# Designing a minibinder against a DUF1579 domain-containing protein

The target is a DUF1579 domain-containing protein.

Target sequence: MTSDFNFLFGRWAVSHRRLKQRHVGSDDWIHFDGVVVCEPRLDGVINVEEHRQEGKPFGFALRTFDLKTRRWSIYWVNPADGLLQAPVHGGFQRGVGVFEGEDVDDGRPIRARYVWSGITADSARWEQAFSLDGGRTWETNWVMDFVRSEAV

Starting binder: MKVEFDPEEFNPEIQIDRIPQPDGTIEVIVKVLQLKDGKVIKSDEPEVYDLDDPEDRKEVAELVEKVKELQKEYAELQ

Structure prediction before any mutation:
Amino acid sequence: MTSDFNFLFGRWAVSHRRLKQRHVGSDDWIHFDGVVVCEPRLDGVINVEEHRQEGKPFGFALRTFDLKTRRWSIYWVNPADGLLQAPVHGGFQRGVGVFEGEDVDDGRPIRARYVWSGITADSARWEQAFSLDGGRTWETNWVMDFVRSEAV
Amino acid sequence: MKVEFDPEEFNPEIQIDRIPQPDGTIEVIVKVLQLKDGKVIKSDEPEVYDLDDPEDRKEVAELVEKVKELQKEYAELQ
């Protein structure tokens, strides 16, 4: 549904953890905080999400809803190069969003997965995992915990 | 879940990933993979089930048993 990401519209304080080294079985994480603003476009067919860390651009997400297939595509833009990265595709079921796609990580073919879960009016969790074996095994490498922070 | 397999060619594998929710409920992401020579050839679209819903528990259990039946058929055809 075009309303699937309505929970995310507004401003958020985000607690991040990101795996320092991927694909080696490590549990050593970097922790940092950021701010997210997410807004609808085209009456919810598209939404845009800007990430900042300590006031600096950290990243950008574009989400598009295919009205025929009724699936979402999610594209990331790294501010370091301004390039639109390979998308993931999927949707929501029972309040959980699952999105998958093909990508490359340090020259290695991977399958990427995003999971949106724990969604309430004021909180949500996003997780990223990569698979080196076509989706047979997954390593979570980035978690974002969102807490709504809109100033009124 | 849509289950379309050729047990003469592919060995199915079911995956269940648990997603604990803040309210104490457990959602699961369920996928069926098709393997050949230990490599994933095809992956079904992920489905989400609520293990606190009896109908969802029944549906997941039936899918697990179906995959076991197909695995047995694959082994017998090799």

Every structure and binding outcome here comes from computation, and none from measurement.

## 1. p.Gln15Asn and p.Glu73Leu

Binding-wise, the candidate with p.Gln15Asn and p.Glu73Leu is predicted to be essentially unchanged. On the binder's first strand, the shorter Asn15 keeps the hydrogen bond to the backbone of target Arg136 but no longer rests against that residue, while binder Lys31 gains packing with target Glu100. Binder position 73, in the helix, makes no lasting target contact in either form. The starting design remains the current lead.

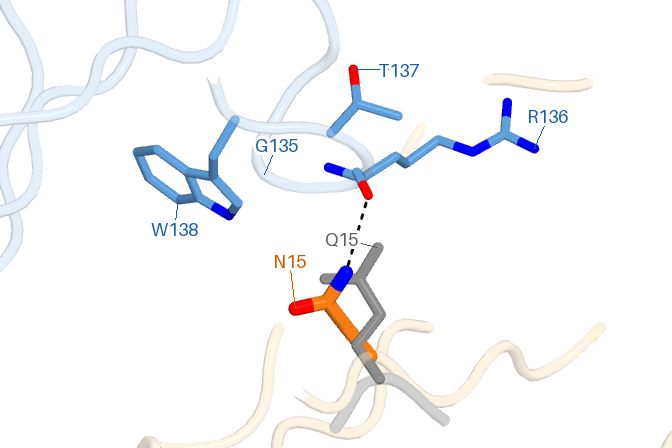
The p.Gln15Asn swap near target Arg136 and Trp138, with the old side chain gray, the new one orange and target residues blue. Dashes in these pictures mark polar contacts in a single prediction; some don't hold up in repeat predictions, and the text doesn't count them.

## 2. p.Pro46Lys and p.Glu47Thr

On this prediction, p.Pro46Lys with p.Glu47Thr would make binding much weaker. In the current lead, loop residue Pro46 sits against target Val98 and hydrogen-bonds through its backbone to target Gln93, which binder Glu47 only grazes. The candidate cannot be placed reliably and is dropped. Replacing a rigid ring with a flexible, charged chain may unsettle the loop.

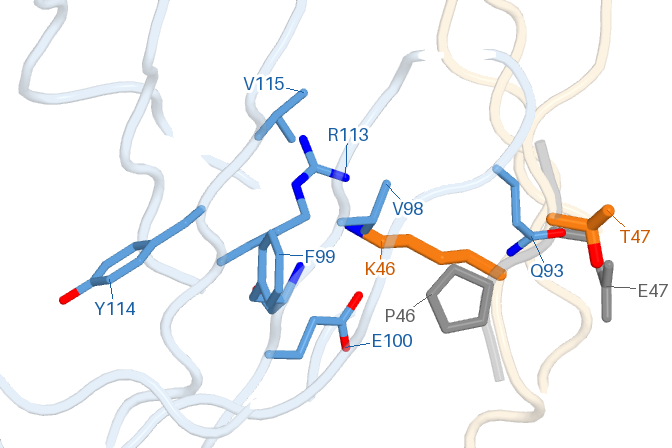
The p.Pro46Lys and p.Glu47Thr swaps, overlaid on the earlier pose near target Gln93, Val98 and Glu100.

## 3. p.Leu35Glu and p.Asp50Glu

Under p.Leu35Glu and p.Asp50Glu, interaction with the target is expected to be strongly disfavored. Binder Leu35, on the second strand, lies against target Arg136, while binder Asp50 hardly reaches target Arg94. A glutamate might seem a natural partner for arginine, yet no convincing complex emerges. Arginine also offers a hydrocarbon stem, which leucine may suit better.

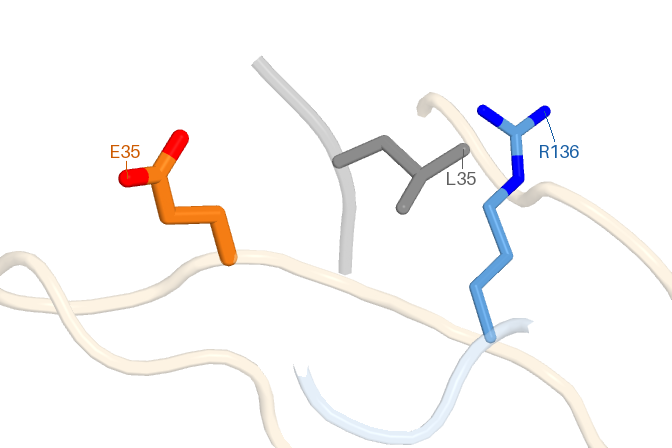
The p.Leu35Glu swap, overlaid on the earlier pose beside target Arg136.

## 4. p.Ile29Val and p.Glu47Asp

The predicted effect of p.Ile29Val with p.Glu47Asp on binding is highly unfavorable. Binder Ile29, on the second strand, covers target Val98 and Val115, whereas binder Glu47 is peripheral. Each swap removes just one carbon, yet the binding position becomes uncertain. Valine may be too short to span this hydrophobic patch, though the two swaps cannot be judged separately.

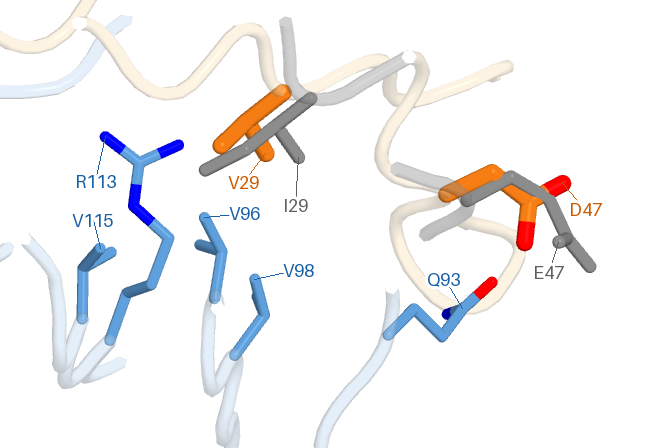
The p.Ile29Val and p.Glu47Asp swaps, overlaid on the earlier pose near target Gln93, Val98 and Val115.

## 5. p.Asp17Gln and p.Ile19Thr

The candidate with p.Asp17Gln and p.Ile19Thr is predicted to bind the target far worse. On the current lead's first strand, Asp17 forms a salt bridge with target Arg113, and Ile19 brushes target Val115 and Ser117. Removing a charge and some nonpolar surface together may loosen this strand's hold, but there is no dependable structure to check.

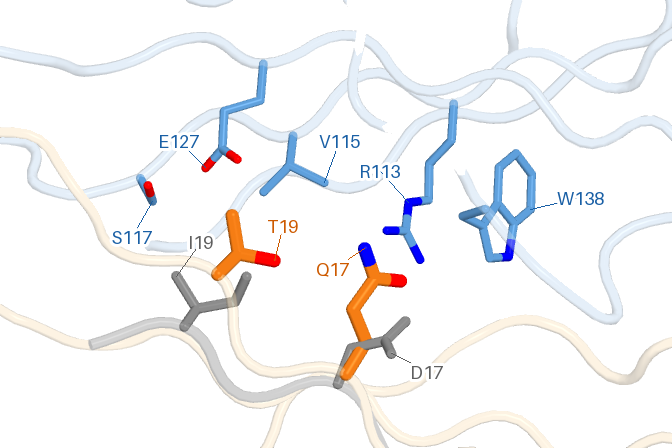
The p.Asp17Gln and p.Ile19Thr swaps, overlaid on the earlier pose near target Arg113, Val115 and Ser117.

## 6. p.Gln21Leu and p.Tyr49Asp

With p.Gln21Leu and p.Tyr49Asp, computed binding comes out much weaker than for the current lead. Binder Gln21 hydrogen-bonds to the backbone of target Gly118, which a leucine side chain cannot do. Binder Tyr49 only skims target Arg94, but aspartate, a poor strand former, could disturb the binder's fourth strand. Either change might explain why the candidate finds no clear placement.

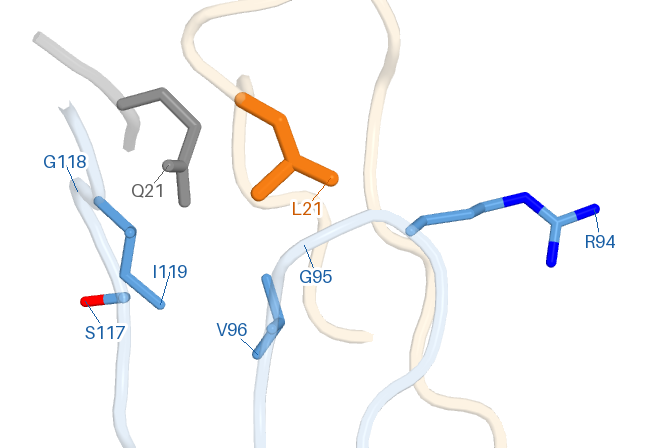
The p.Gln21Leu swap, overlaid on the earlier pose near target Ser117 and Gly118.

## 7. p.Glu13Asp and p.Val48Phe

Binding-wise, the candidate with p.Glu13Asp and p.Val48Phe is modelled as severely impaired. Shortened to aspartate, binder residue 13 loses its salt bridge and packing with target Arg136. On the fourth strand, binder Phe48 keeps valine's contacts with target Gln93, Arg94 and Val96, and also reaches Val98.

New contacts appear at binder Ile19, Gln21 and Pro22, but binder Ile29 leaves target Val115, Pro46 loses its hydrogen bond to target Gln93, and Asp56 loses its salt bridge to target Arg94. The bulky ring may shift the binder, buying local contact at a wider cost.

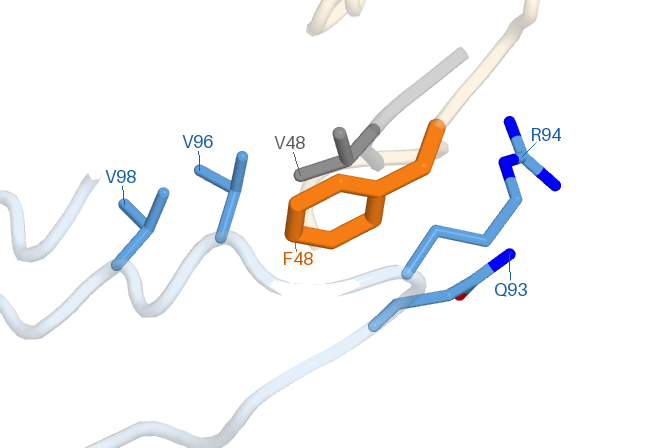
The p.Val48Phe swap among target Gln93, Arg94, Val96 and Val98.

## 8. p.Lys31Ile and p.Gly38Tyr

On this prediction, p.Lys31Ile with p.Gly38Tyr would weaken binding greatly. Binder Lys31 pairs with target Glu100 but also sits near the like-charged target Arg111. Binder Gly38, in a loop, hydrogen-bonds through its backbone to target Arg136. No trustworthy complex results, perhaps because the loop needs a backbone shape that glycine adopts more easily than tyrosine.

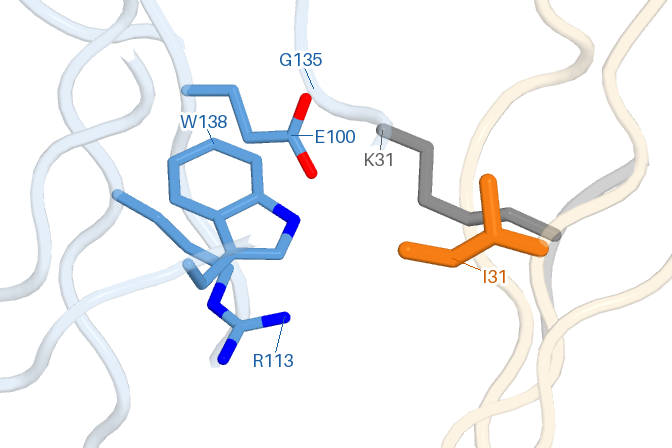
The p.Lys31Ile swap, overlaid on the earlier pose near target Glu100 and Trp138.

## 9. p.Glu13Asp and p.Pro46Met

Under p.Glu13Asp and p.Pro46Met, the modelled interaction is heavily disfavored. The candidate has no well-defined position on the target. Aspartate may again fall short of the salt bridge that binder Glu13 makes with target Arg136, and methionine lacks the backbone constraint that binder Pro46 brings beside target Gln93 and Val98.

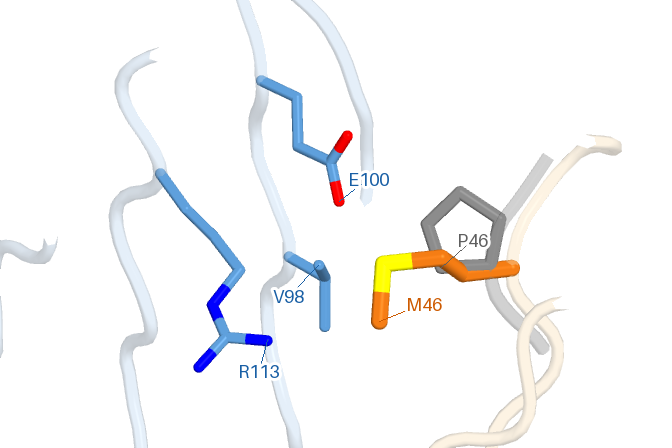
The p.Pro46Met swap, overlaid on the earlier pose near target Val98 and Glu100.

## 10. p.Ile29Val and p.Val48Phe

The computed effect of p.Ile29Val with p.Val48Phe on binding is very unfavorable. Binder Ile29 and Val48 together cover target Val96, Val98 and Val115. Shrinking one and enlarging the other yields no credible complex, suggesting that shape matters here as well as hydrophobicity. The starting design is still the current lead.

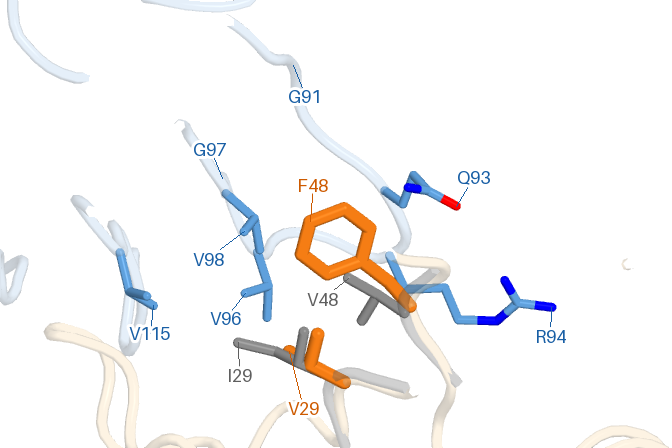
The p.Val48Phe and p.Ile29Val swaps, overlaid on the earlier pose near target Val96, Val98 and Val115.

## 11. p.Glu27Phe and p.Lys31Glu

The candidate with p.Glu27Phe and p.Lys31Glu is predicted to bind the target better. Both swaps lie on the binder's second strand. Phe27 rests on target Val96 as glutamate did, but a nonpolar ring is plausibly the better neighbor for valine. Binder Glu31 reverses lysine's situation, forming a salt bridge with target Arg111 while sitting near the like-charged target Glu100.

Binder Gln15 and Gly38 lose their hydrogen bonds to target Arg136, apparently a tolerable cost. Neither swap can be credited alone, and both carry forward in what is now the current lead.

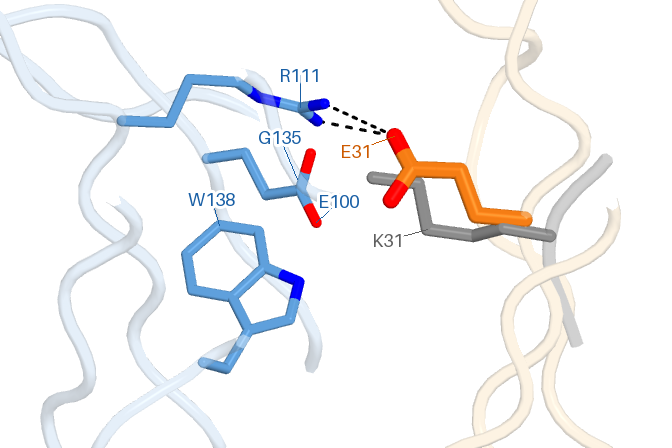
The p.Lys31Glu swap near target Glu100, Arg111 and Trp138.

## 12. p.Ile19Asn and p.Glu31Lys

With p.Ile19Asn and p.Glu31Lys, predicted binding comes out weaker than for the current lead. There, binder Ile19 lies against target Val115, and asparagine trades that contact for a hydrogen bond to target Ser117. Binder Lys31 again pairs with target Glu100 close to target Arg111, and the hydrogen bonds to target Arg136 return. Lost nonpolar packing, the charge reversal or both may outweigh those bonds, and neither swap is kept.

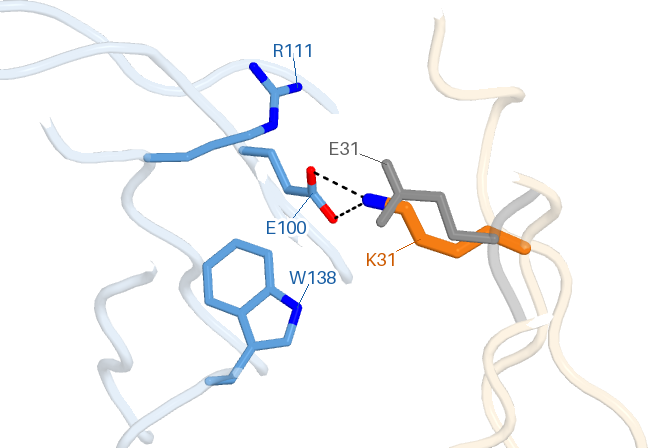
The p.Glu31Lys swap near target Glu100, Arg111 and Trp138.

## 13. p.Glu13Gln and p.Ile29Asp

Binding-wise, the candidate with p.Glu13Gln and p.Ile29Asp is predicted to be badly impaired. Neutral glutamine cannot keep binder Glu13's salt bridge to target Arg136. Binder Ile29 nestles against target Val98, Arg113 and Val115, where aspartate would put a charge beside the valines. The nearby arginine seems not to compensate, as no reliable bound arrangement appears.

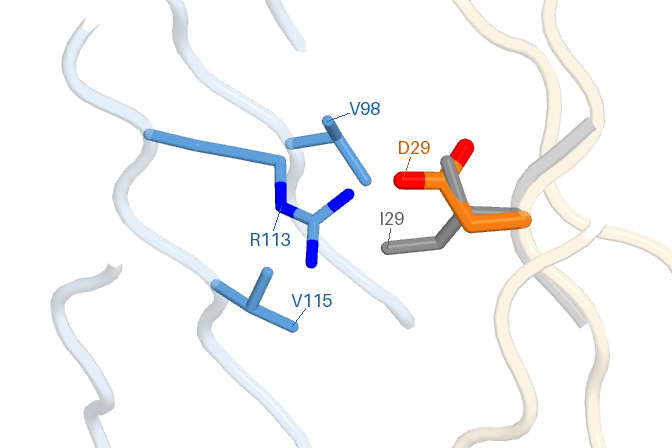
The p.Ile29Asp swap, overlaid on the earlier pose near target Val98, Arg113 and Val115.

## 14. p.Pro46Ile and p.Val48Ser

On this prediction, p.Pro46Ile with p.Val48Ser would make binding weaker. Binder Ile46 touches target Glu100 but gives up proline's contacts with target Gln93 and Val98. Binder Ser48 still hydrogen-bonds to target Gln93 and Arg94, yet loses valine's packing against target Gln93 and Val96. The salt bridge from binder Glu45 to target Arg71 also goes. Poorer cover of the target's valines is a likely contributor, and the current lead stands.

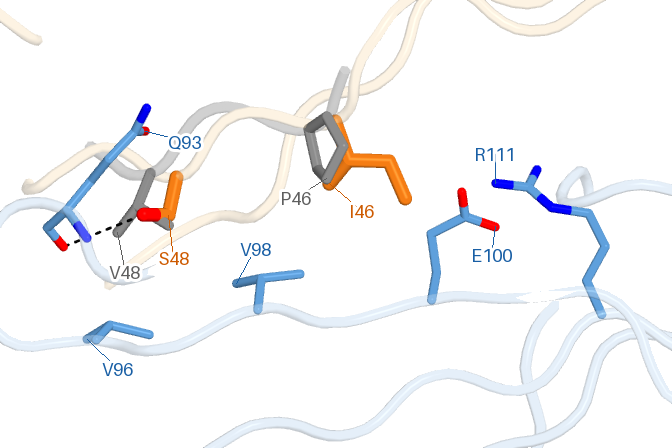
The p.Val48Ser and p.Pro46Ile swaps near target Gln93, Val96, Val98 and Glu100.

## 15. p.Asp17Thr and p.Glu31Leu

Under p.Asp17Thr and p.Glu31Leu, interaction with the target is expected to be favored. Binder Thr17 replaces the salt bridge to target Arg113 with a hydrogen bond and close packing. Binder Leu31 sheds both the attraction to target Arg111 and the repulsion from target Glu100, and settles against target Trp138, which also gains a hydrogen bond from binder Gln15.

Snug packing may be worth more than charge pairing on this mixed surface. Both swaps join Phe27 in the current lead. Candidates 5 and 8 also remove charge at these positions and fare far worse, so the particular side chain or its accompanying swap probably matters.

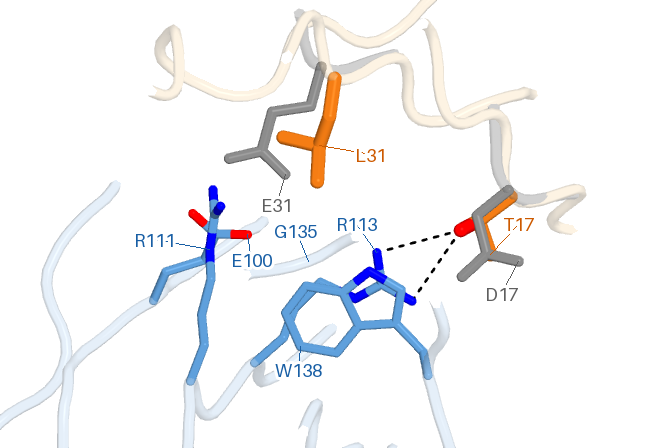
The p.Glu31Leu and p.Asp17Thr swaps near target Glu100, Arg111, Arg113 and Trp138.

## 16. p.Thr17Glu and p.Ser43Asp

The modelled effect of p.Thr17Glu with p.Ser43Asp on binding is unfavorable. Binder Glu17 exchanges threonine's hydrogen bond and packing for a salt bridge to target Arg113. On the third strand, binder Asp43 turns serine's hydrogen bond to target Arg111 into a salt bridge, but approaches the like-charged target Glu100. Binder Gln15 and Leu31 lose their respective hydrogen bond and packing with target Trp138, and binder Leu33 leaves target Gly135. The new charge pairs seem not to repay these losses, and the candidate is set aside.

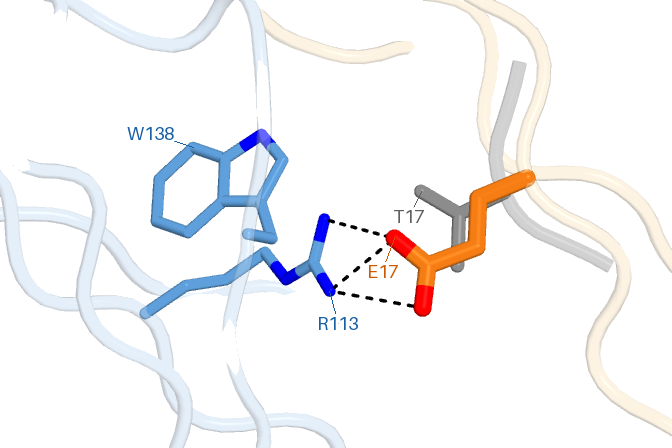
The p.Thr17Glu swap beside target Arg113 and Trp138.

## 17. p.Ile29Tyr and p.Asp56Glu

The candidate with p.Ile29Tyr and p.Asp56Glu is predicted to bind the target far worse. In the binder's helix, Glu56 preserves the salt bridge to target Arg94. Binder Tyr29 stays on target Val98 but leaves Val115, instead packing against and hydrogen-bonding to target Arg113. Binder Thr17 loses its hold on that arginine, and binder Gln21 its hydrogen bond to target Gly118. Despite gains at binder Gln15, Ile19 and Val48, the larger ring appears to displace useful contacts. Neither swap is kept.

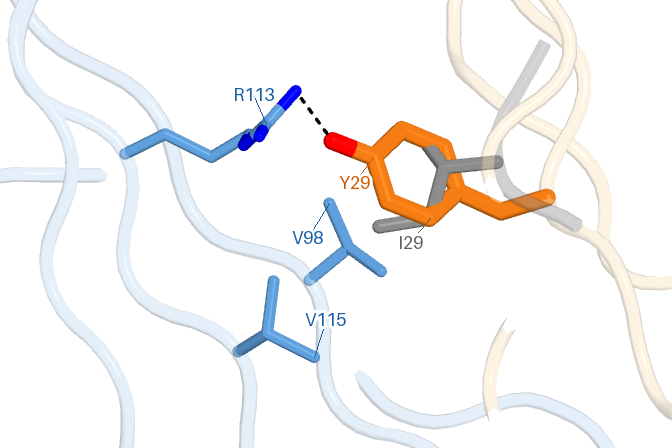
The p.Ile29Tyr swap near target Val98, Arg113 and Val115.

## What this target wants from a binder

Candidate 15 is the best overall, with a confidently modelled interface and far better predicted binding than the start. It carries p.Asp17Thr, p.Glu27Phe and p.Lys31Leu.

Final binder: MKVEFDPEEFNPEIQITRIPQPDGTIFVIVLVLQLKDGKVIKSDEPEVYDLDDPEDRKEVAELVEKVKELQKEYAELQ

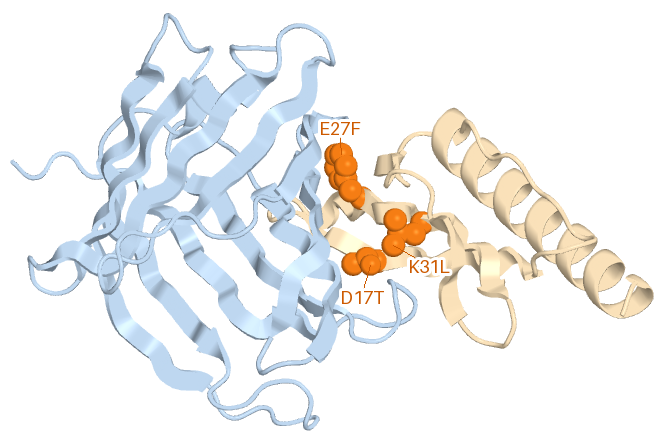
The whole final complex, with the target pale blue, the binder pale orange and side chains that differ from the start as orange spheres.

Because the swaps come in pairs, preferences at single positions are inferences. The predictions favor well-fitted nonpolar cover for target Val96, Val98 and Val115, supplied by binder Phe27, Ile29, Pro46 and Val48, with the backbones of the last two bonding to the target's Gln93 and Arg94 stretch. Around target Glu100, Arg111, Arg113 and Trp138, they favor neutral binder residues: leucine at 31 for packing, and Gln15, Thr17 and Ser43 for hydrogen bonds.

The favored design also surrounds target Arg136 with the binder's long, acidic Glu13, nonpolar Leu33, Leu35 and Val40, and the backbone of Gly38. It retains polar links from binder Gln21, Glu45 and Asp56 to target Gly118, Arg71 and Arg94, respectively.

The predictions argue against resizing or charging binder Ile29, replacing Pro46, making Val48 bulky or polar, and shortening or neutralizing Glu13. They also discourage adding salt bridges or hydrogen bonds at the expense of close packing.